User: The target is a DUF1795 domain-containing protein.

Target sequence: MTYRINEFQFQLPAGELQDATINILKFPELGTSLIVSRSLLAEGETLHSNFNDQLQRLEKQVQDLRYQPGVDVRLGAAQEVEGIELRSQFNKGNDKVFQYQLALVLPGTRKMLALSYVKADKLGDAEAAHWSTIKSSLVFDVLQ

Starting minibinder: NKRKRELRRLINQIASALGFDYEMELGDEDEDGRFDLELEVELDGYSSELDARGTPDEIIAALQQFLSEFKARVNQ

The predicted pose of the binder on its target:
Amino acid sequence: MTYRINEFQFQLPAGELQDATINILKFPELGTSLIVSRSLLAEGETLHSNFNDQLQRLEKQVQDLRYQPGVDVRLGAAQEVEGIELRSQFNKGNDKVFQYQLALVLPGTRKMLALSYVKADKLGDAEAAHWSTIKSSLVFDVLQ
Amino acid sequence: NKRKRELRRLINQIASALGFDYEMELGDEDEDGRFDLELEVELDGYSSELDARGTPDEIIAALQQFLSEFKARVNQ
């Protein structure tokens, strides 16, 4: 099985793989970051239950959490991947966090990905355009 | 210090996005442009601590590796 990153690809050794990589992309012009994480849904856990659990944990750990209700979305060129999108803000200490979040599960798997587009100041039209571009351009190669 | 504030904000953004309960201490920039980070994380009864020293880029790389390893431990 081939494992690919931006710079190269290689064949995975035989055996079980747990991919725990995190992507961190900084966009200096807008002062934003995109954070991508990977996890496995537990048995009996759904995308929605996992998403709600994460939101509840965040509420206990930060100050002044505000969020719009999560919205079900479809992702990929053929809209083949289910996701949940949320816009939220909160304080951690003296720092403000404003973010767009997207969680999705690769069909036929328990592989979950979370994308967070974050800024230390309010999200305006430019940030929304960045976020829209990221979401609308997702392509899922593993769904062959 | 602008570089310190930017680094602190980025760490908060990353850790919050991953859903960890955490406490951070970030030291002042030294004459070589390096910082000392202490980060304690907790999730689902697991806990761990990172002590890292470096430039902002080196700190974020160490943080990325540490959080990836912690998340993998929690999800096993």

Every structure and binding outcome here is predicted, not measured.

True or false: S16→R/F20→L/Q64→K in the binder would favor binding.

Model: False; it is predicted to disfavor binding strongly, so the starting sequence remains the working design. S16 in helix 1 rests against target F90, loop residue F20 grazes target Q61, and Q64 in helix 2 hydrogen-bonds to the backbone of target I22 while touching target I24. The variant has no reliable bound arrangement. Crowding at 16 or losing the amide at 64 could contribute.

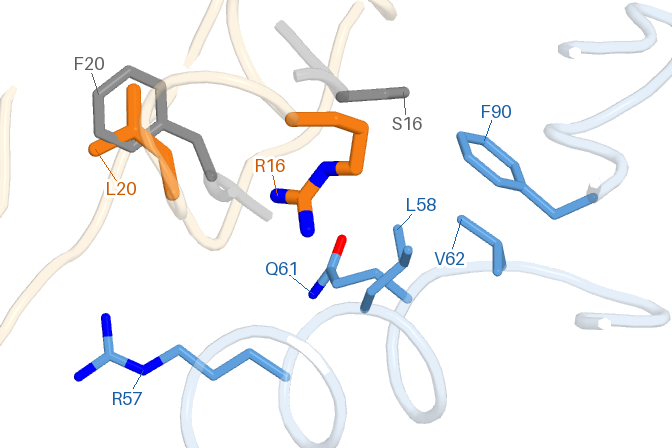
Binder S16→R/F20→L near target R57, Q61 and F90, with old side chains gray, new ones orange and target residues blue. Here and below, any dashes link polar atoms that lie close in one sampled model; some don't hold up in repeat predictions, and the text doesn't count them.

User: Give a verdict on Q64→I/S68→F/K71→N: tighter, looser, or the same?

Model: Much looser in the prediction, and not kept. These helix 2 replacements remove the side chains that hydrogen-bond to the backbone of target I22 and A20, and shorten a lysine near target S37, R38 and S39. No dependable complex emerges, plausibly because isoleucine and phenylalanine cannot supply those bonds.

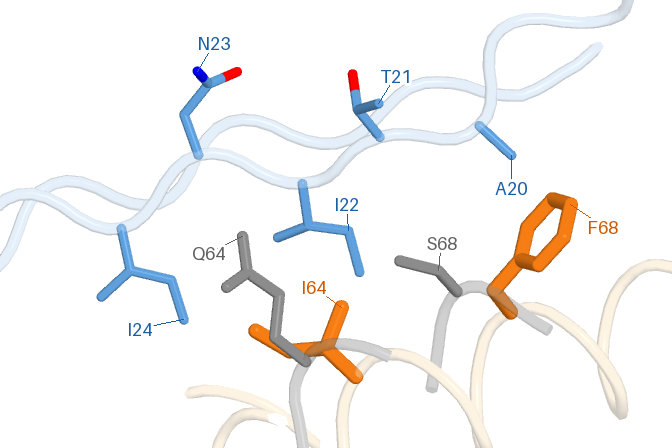
Binder Q64→I/S68→F beside target A20 through I24.

User: Any binding benefit from S16→T/K71→M/R73→K?

Model: None. It is a large predicted liability and is dropped. Threonine adds a methyl beside target F90, methionine removes a charge near target S39, and R73 has no persistent target partner to lose. The variant cannot be placed confidently, leaving the cause unresolved.

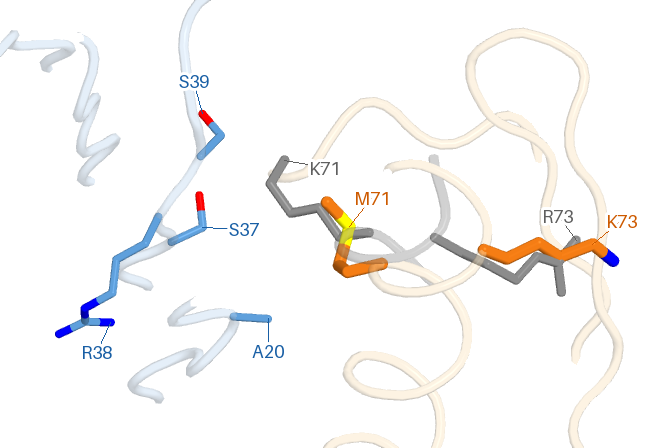
Binder K71→M/R73→K, overlaid on the earlier design's pose, with target A20, S37, R38 and S39.

User: True or false: Q76→I would improve on the working design.

Model: False; predicted binding is about unchanged, so Q76 stays. This terminal residue only brushes target Q18, and isoleucine finds no lasting partner. Elsewhere, the backbone of binder F20 gains a hydrogen bond to target Q61, without evident benefit.

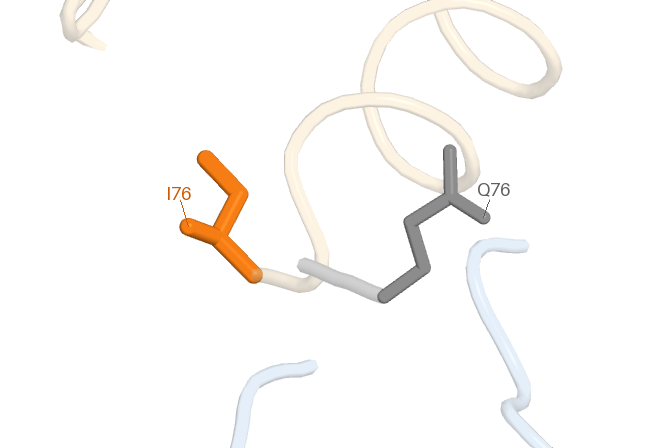
Binder Q76→I, with the old binder overlaid on the new pose.

User: Tighter, looser, or the same with I14→V/D21→E/Y22→L?

Model: About the same, as modelled, and not adopted. Valine in helix 1 keeps the hydrophobic contact with target I24 and I35, and glutamate in the loop still meets target Q61. Leucine in strand 1 largely gives up tyrosine's contact with target K92, which appears dispensable in this combination.

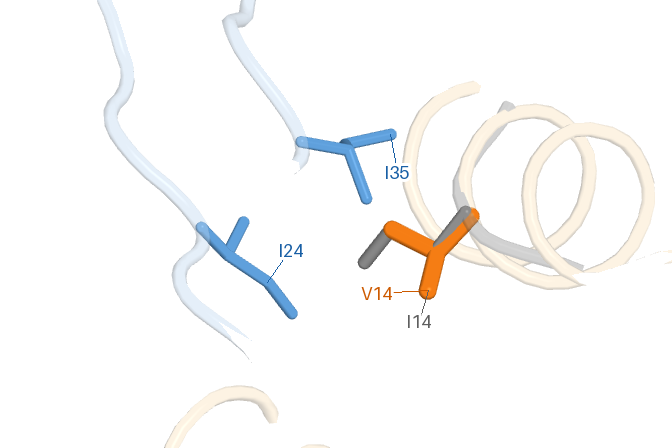
Binder I14→V against target I24 and I35.

User: Does binding benefit from I14→V/S16→V/A72→D/N75→L?

Model: No, it is a predicted liability and is set aside. V14 still meets target I24 and I35, and V16 target F90. In helix 2, position 72 loses its backbone hydrogen bond to target Q18, while position 75 goes from skimming target Q18 and S39 to skimming only the latter. Since I14→V is tolerated in the previous variant, the other replacements are likelier causes.

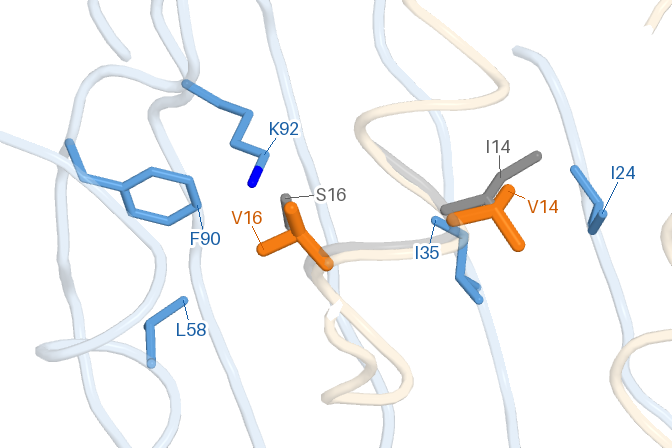
Binder I14→V/S16→V with target I24, I35, L58, F90 and K92.

User: True or false: R9→Q would favor binding.

Model: True, by prediction, and this becomes the working design. R9 in helix 1 forms a salt bridge with target D95. Glutamine gives that up but still lies against D95 and also meets target A120. Binder R8 already pairs with the same aspartate, so a smaller, neutral neighbor may fit better than a second positive charge.

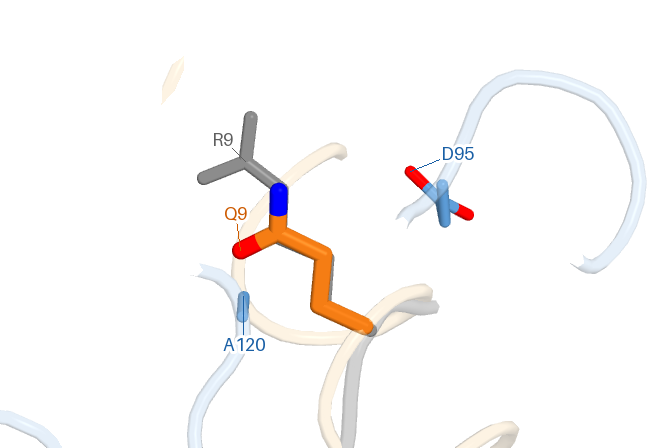
Binder R9→Q beside target D95 and A120.

User: Your verdict on G19→S/D44→N/Q65→E/K71→R?

Model: Much the same predicted binding, so nothing carries forward. Loop position 19, formerly just grazing the target, now hydrogen-bonds to target Q54 and, through its backbone, target R57. R71 settles against target S39, while position 65 stays out of contact. Neutral N44 loses the salt bridge to target R57, so gains and losses may cancel.

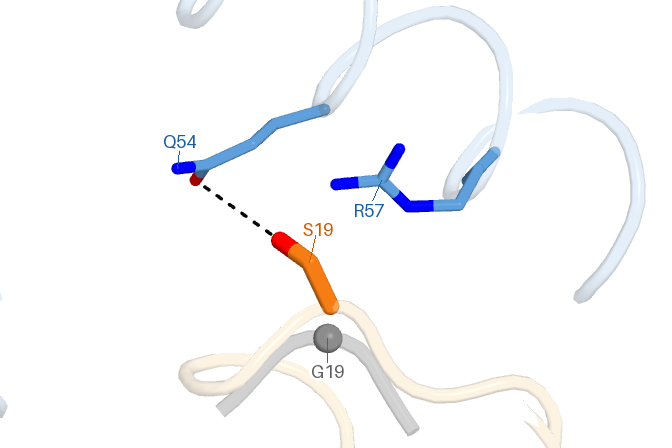
Binder G19→S with target Q54 and R57.

User: Any benefit from D21→P?

Model: No predicted benefit, no harm, and the working design stands. Proline keeps this loop's contact with target Q61 and adds one with target R57, but binder D44 loses its salt bridge to that arginine. The loop apparently accepts proline's restricted backbone.

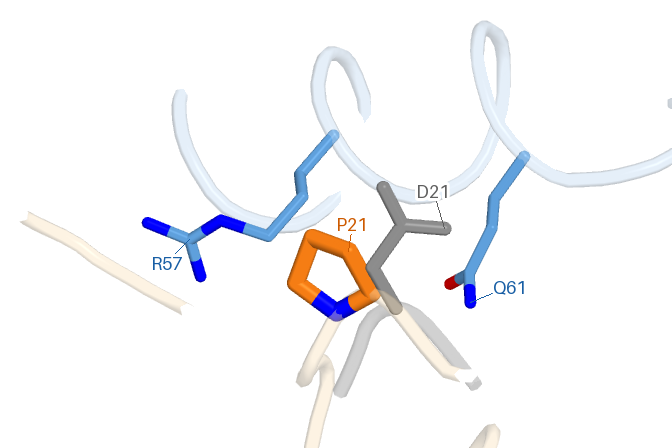
Binder D21→P beside target R57 and Q61.

User: True or false: Q9→K would help binding.

Model: False; it is expected to weaken binding, so Q9 stays. Lysine touches target D95 without forming a salt bridge and loses target A120. Binder S68 also loses its hydrogen bond to the backbone of target A20. With both arginine and lysine trailing glutamine, position 9 seems to prefer a neutral side chain despite the nearby acid.

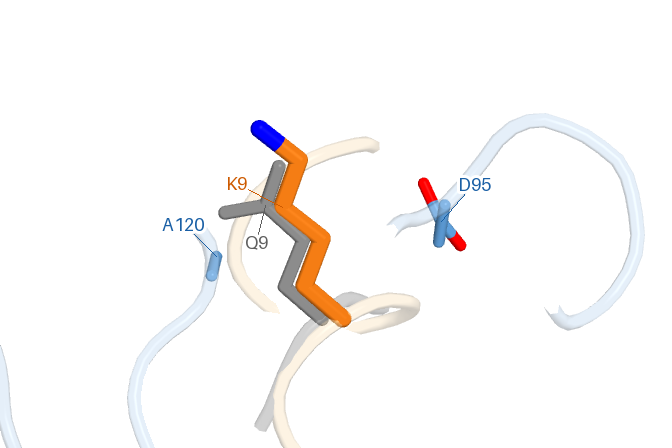
Binder Q9→K beside target D95 and A120.

User: Is G19→T tighter, looser, or the same?

Model: About the same in the prediction, so glycine remains. G19 lightly touches target R57 and Q61, whereas threonine leans on target Q54. An added contact here seems to count for little.

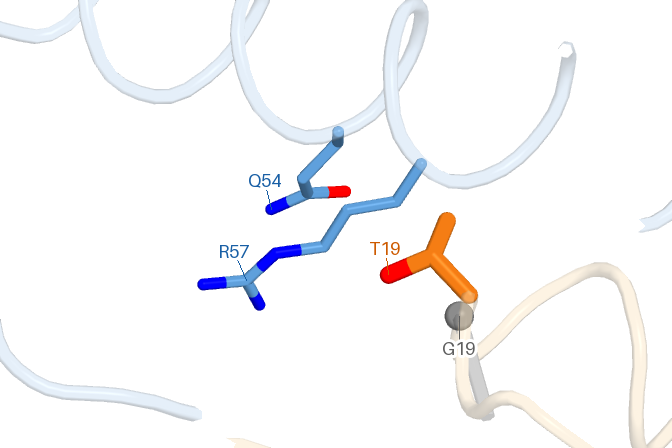
Binder G19→T near target Q54 and R57.

User: Is anything gained from I60→N?

Model: Nothing; predicted binding weakens, and I60 stays. This helix 2 isoleucine only brushes target I24, and asparagine makes no stable contact. Binder Q64 and S68 both lose their hydrogen bonds to the target backbone, suggesting that a hydrophobic residue at 60 helps position the helix.

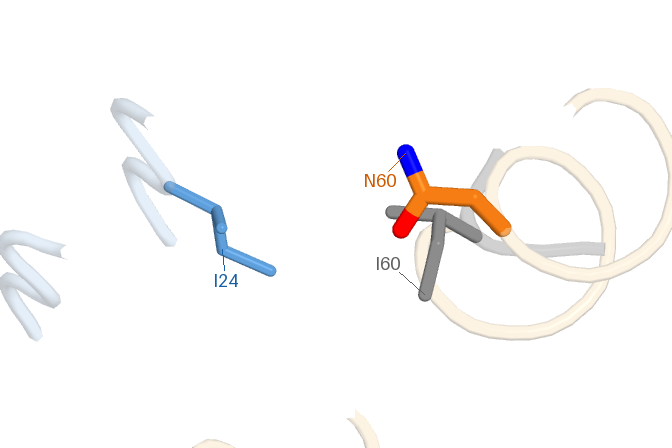
Binder I60→N near target I24.

User: True or false: N12→K/Q13→M/S68→V would favor binding.

Model: False; predicted binding is far worse, and the variant is discarded. In helix 1, N12 touches target K92 and hydrogen-bonds to target D95, while Q13 lies against target V118. The variant has no trustworthy placement. Lysine might be repelled by target K92, and valine lacks the hydroxyl that S68 offers the backbone of target A20, but neither effect is isolated.

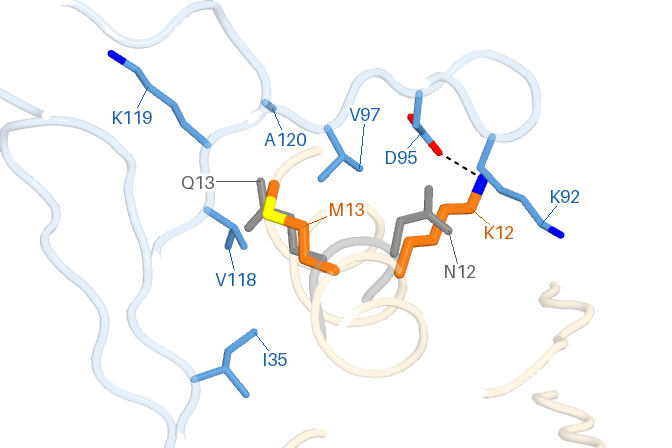
Binder N12→K/Q13→M among target I35, K92, D95 and V118.

User: Give a verdict on S16→T/D44→F/N75→Q.

Model: Tighter, as modelled, and all three enter the working design. T16 retains the contact with target F90. F44 trades the loop's salt bridge for packing against target R57, an arrangement that suits aromatic rings. Where N75 hardly reaches target Q18, the longer glutamine hydrogen-bonds to it and to the backbone of target R38, and touches target S39. No single replacement can take the credit, though S16→T evidently need not cause the loss seen in its earlier combination.

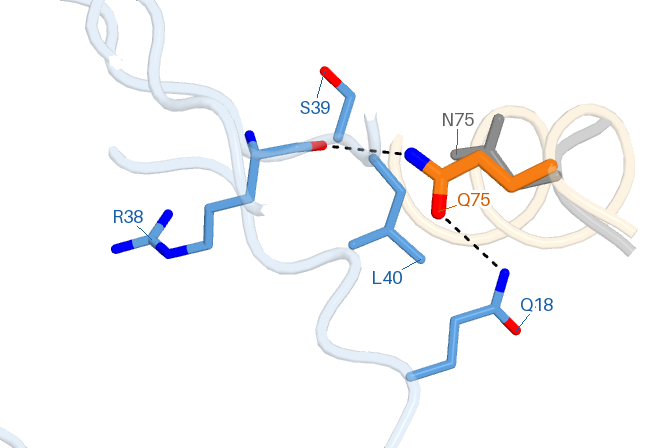
Binder N75→Q with target Q18, R38, S39 and L40.

User: Any binding benefit from L10→T/N12→Y/A72→Y?

Model: Neither benefit nor harm is predicted, so none is kept. In helix 1, T10 swaps packing against target K26 for a hydrogen bond. Y12 gives up asparagine's bond to target D95, lies along target D95, K96 and V97, and bonds to the backbone of K96. Y72 rests on target Q18 and A20, without alanine's backbone bond to Q18. These look like even trades.

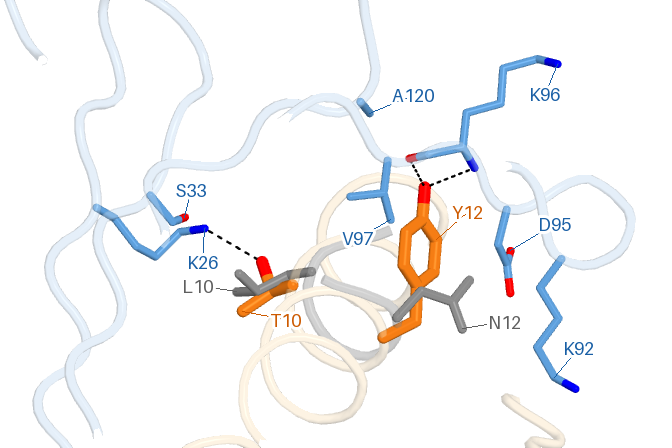
Binder L10→T/N12→Y with target K26, K92, D95, K96 and V97.

User: True or false: L18→V/L43→N/Q64→I/A72→S would strengthen binding.

Model: False; a large loss is predicted, and the working design stands. Shorter V18 in helix 1 nearly loses target I22. N43 in strand 2 hydrogen-bonds to target R57, but the packing of binder L43 and F44 against that arginine disappears. I64 still touches target I24 without bonding to the backbone of target I22, and S72 loses the backbone bond to target Q18. The damage may be cumulative.

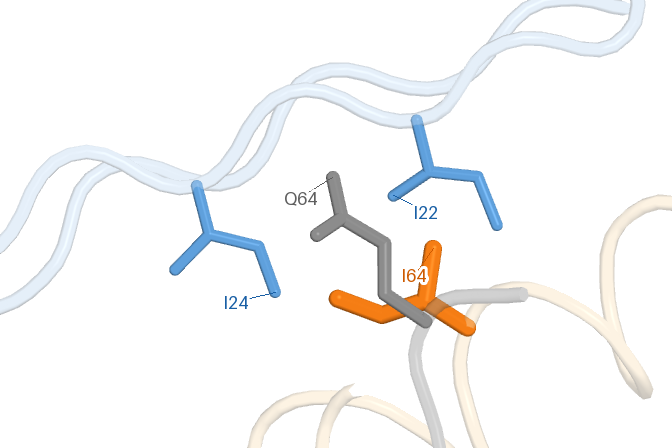
Binder Q64→I beside target I22 and I24.

User: Tighter, looser, or the same for L10→F/D21→P/L39→I/K71→R?

Model: Tighter by prediction, making this the working design. The larger F10 keeps target K26 and extends to hydrophobic target I24. R71 rests against target S39, which lysine only skims, and binder Q75 gains packing and a hydrogen bond to the backbone at target L40. P21 eases away from target Q61, and position 39 in strand 2 remains without a target partner. F10 is a plausible contributor, since P21 and R71 each appear in earlier neutral variants, but it is never tried alone.

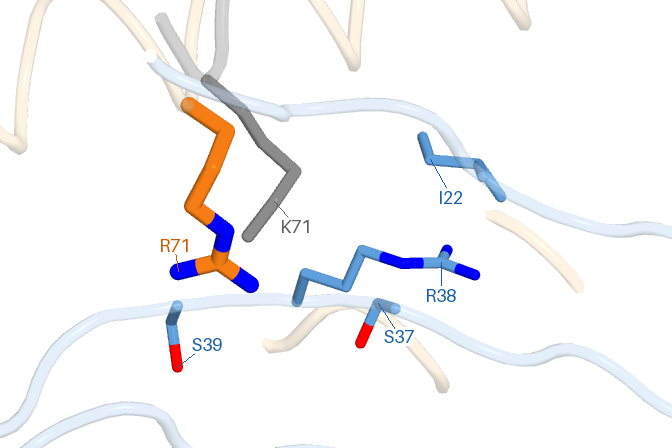
Binder K71→R with target I22, S37, R38 and S39.

User: Does F20→I bring any benefit?

Model: No computed benefit and no harm, so F20 stays. Its faint contact with target Q61 vanishes with isoleucine, while binder R71 exchanges packing against target S39 for a hydrogen bond to the backbone of target R38. The ring seems to add little directly to the interface.

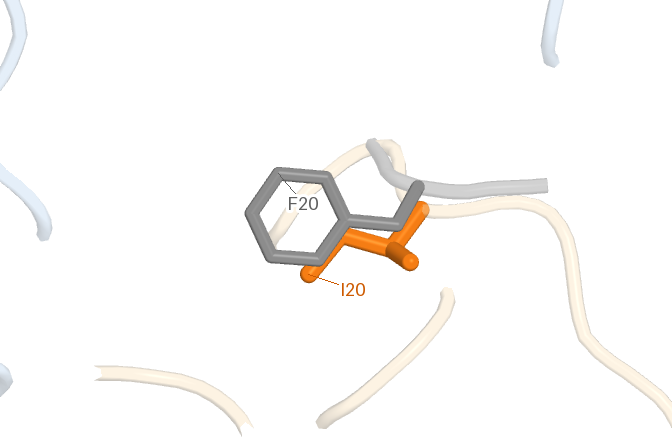
Binder F20→I in close-up.

User: True or false: I14→N/Y22→M/L67→V would favor binding.

Model: False; it is predicted to disfavor binding sharply and is not kept. In the working design, I14 sits on target I24 and I35, Y22 meets target Q61 and K92, and L67 in helix 2 grazes target I22. No convincing complex is found for the variant. A polar amide facing two isoleucines is a likely problem, given that valine is tolerated there, though the other replacements may contribute.

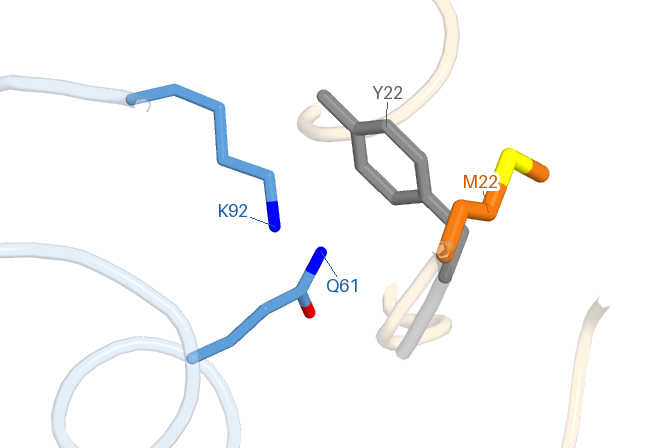
Binder Y22→M, overlaid on the earlier design's pose, near target Q61 and K92.

User: Which design comes out best, and what does this target want from a binder?

Model: The best carries R9→Q/L10→F/S16→T/D21→P/L39→I/D44→F/K71→R/N75→Q. It is predicted to bind far better than the start, with a confidently modelled interface.

Final sequence: NKRKRELRQFINQIATALGFPYEMELGDEDEDGRFDLEIEVELFGYSSELDARGTPDEIIAALQQFLSEFRARVQQ

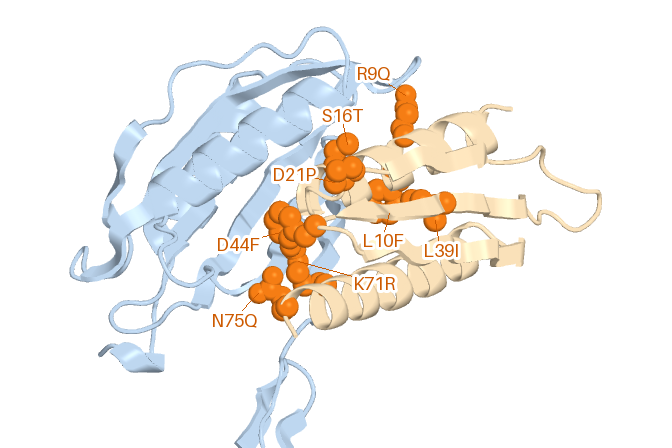
The final complex, with the target pale blue, the binder pale orange and side chains that differ from the start as orange spheres.

In helix 1, the predictions favor a hydrophobic face, with F10, I14, A17 and L18 covering target I22, I24 and I35. Alongside, a small residue at 16 meets target F90, and Q13 meets target V118. Target D95 takes a salt bridge from R8 and a hydrogen bond from N12, with neutral glutamine at 9, the only improvement traced to a single replacement.

In helix 2, they favor polar side chains that reach the target backbone: Q64 to target I22, S68 to target A20 and Q75 to target L40, with R71 against target S39 and hydrophobic I60 apparently in support. Outside the helices, L43 and F44 offer nonpolar surfaces to target R57, while binder positions 19, 21 and 76 tolerate the changes tried.

The predictions argue against a positive charge at 9 and asparagine at 60. Less certainly, because the evidence comes from combined replacements, they also discourage making 14 polar, removing the charge at 71, and replacing the hydrogen-bonding side chains of Q64 or S68.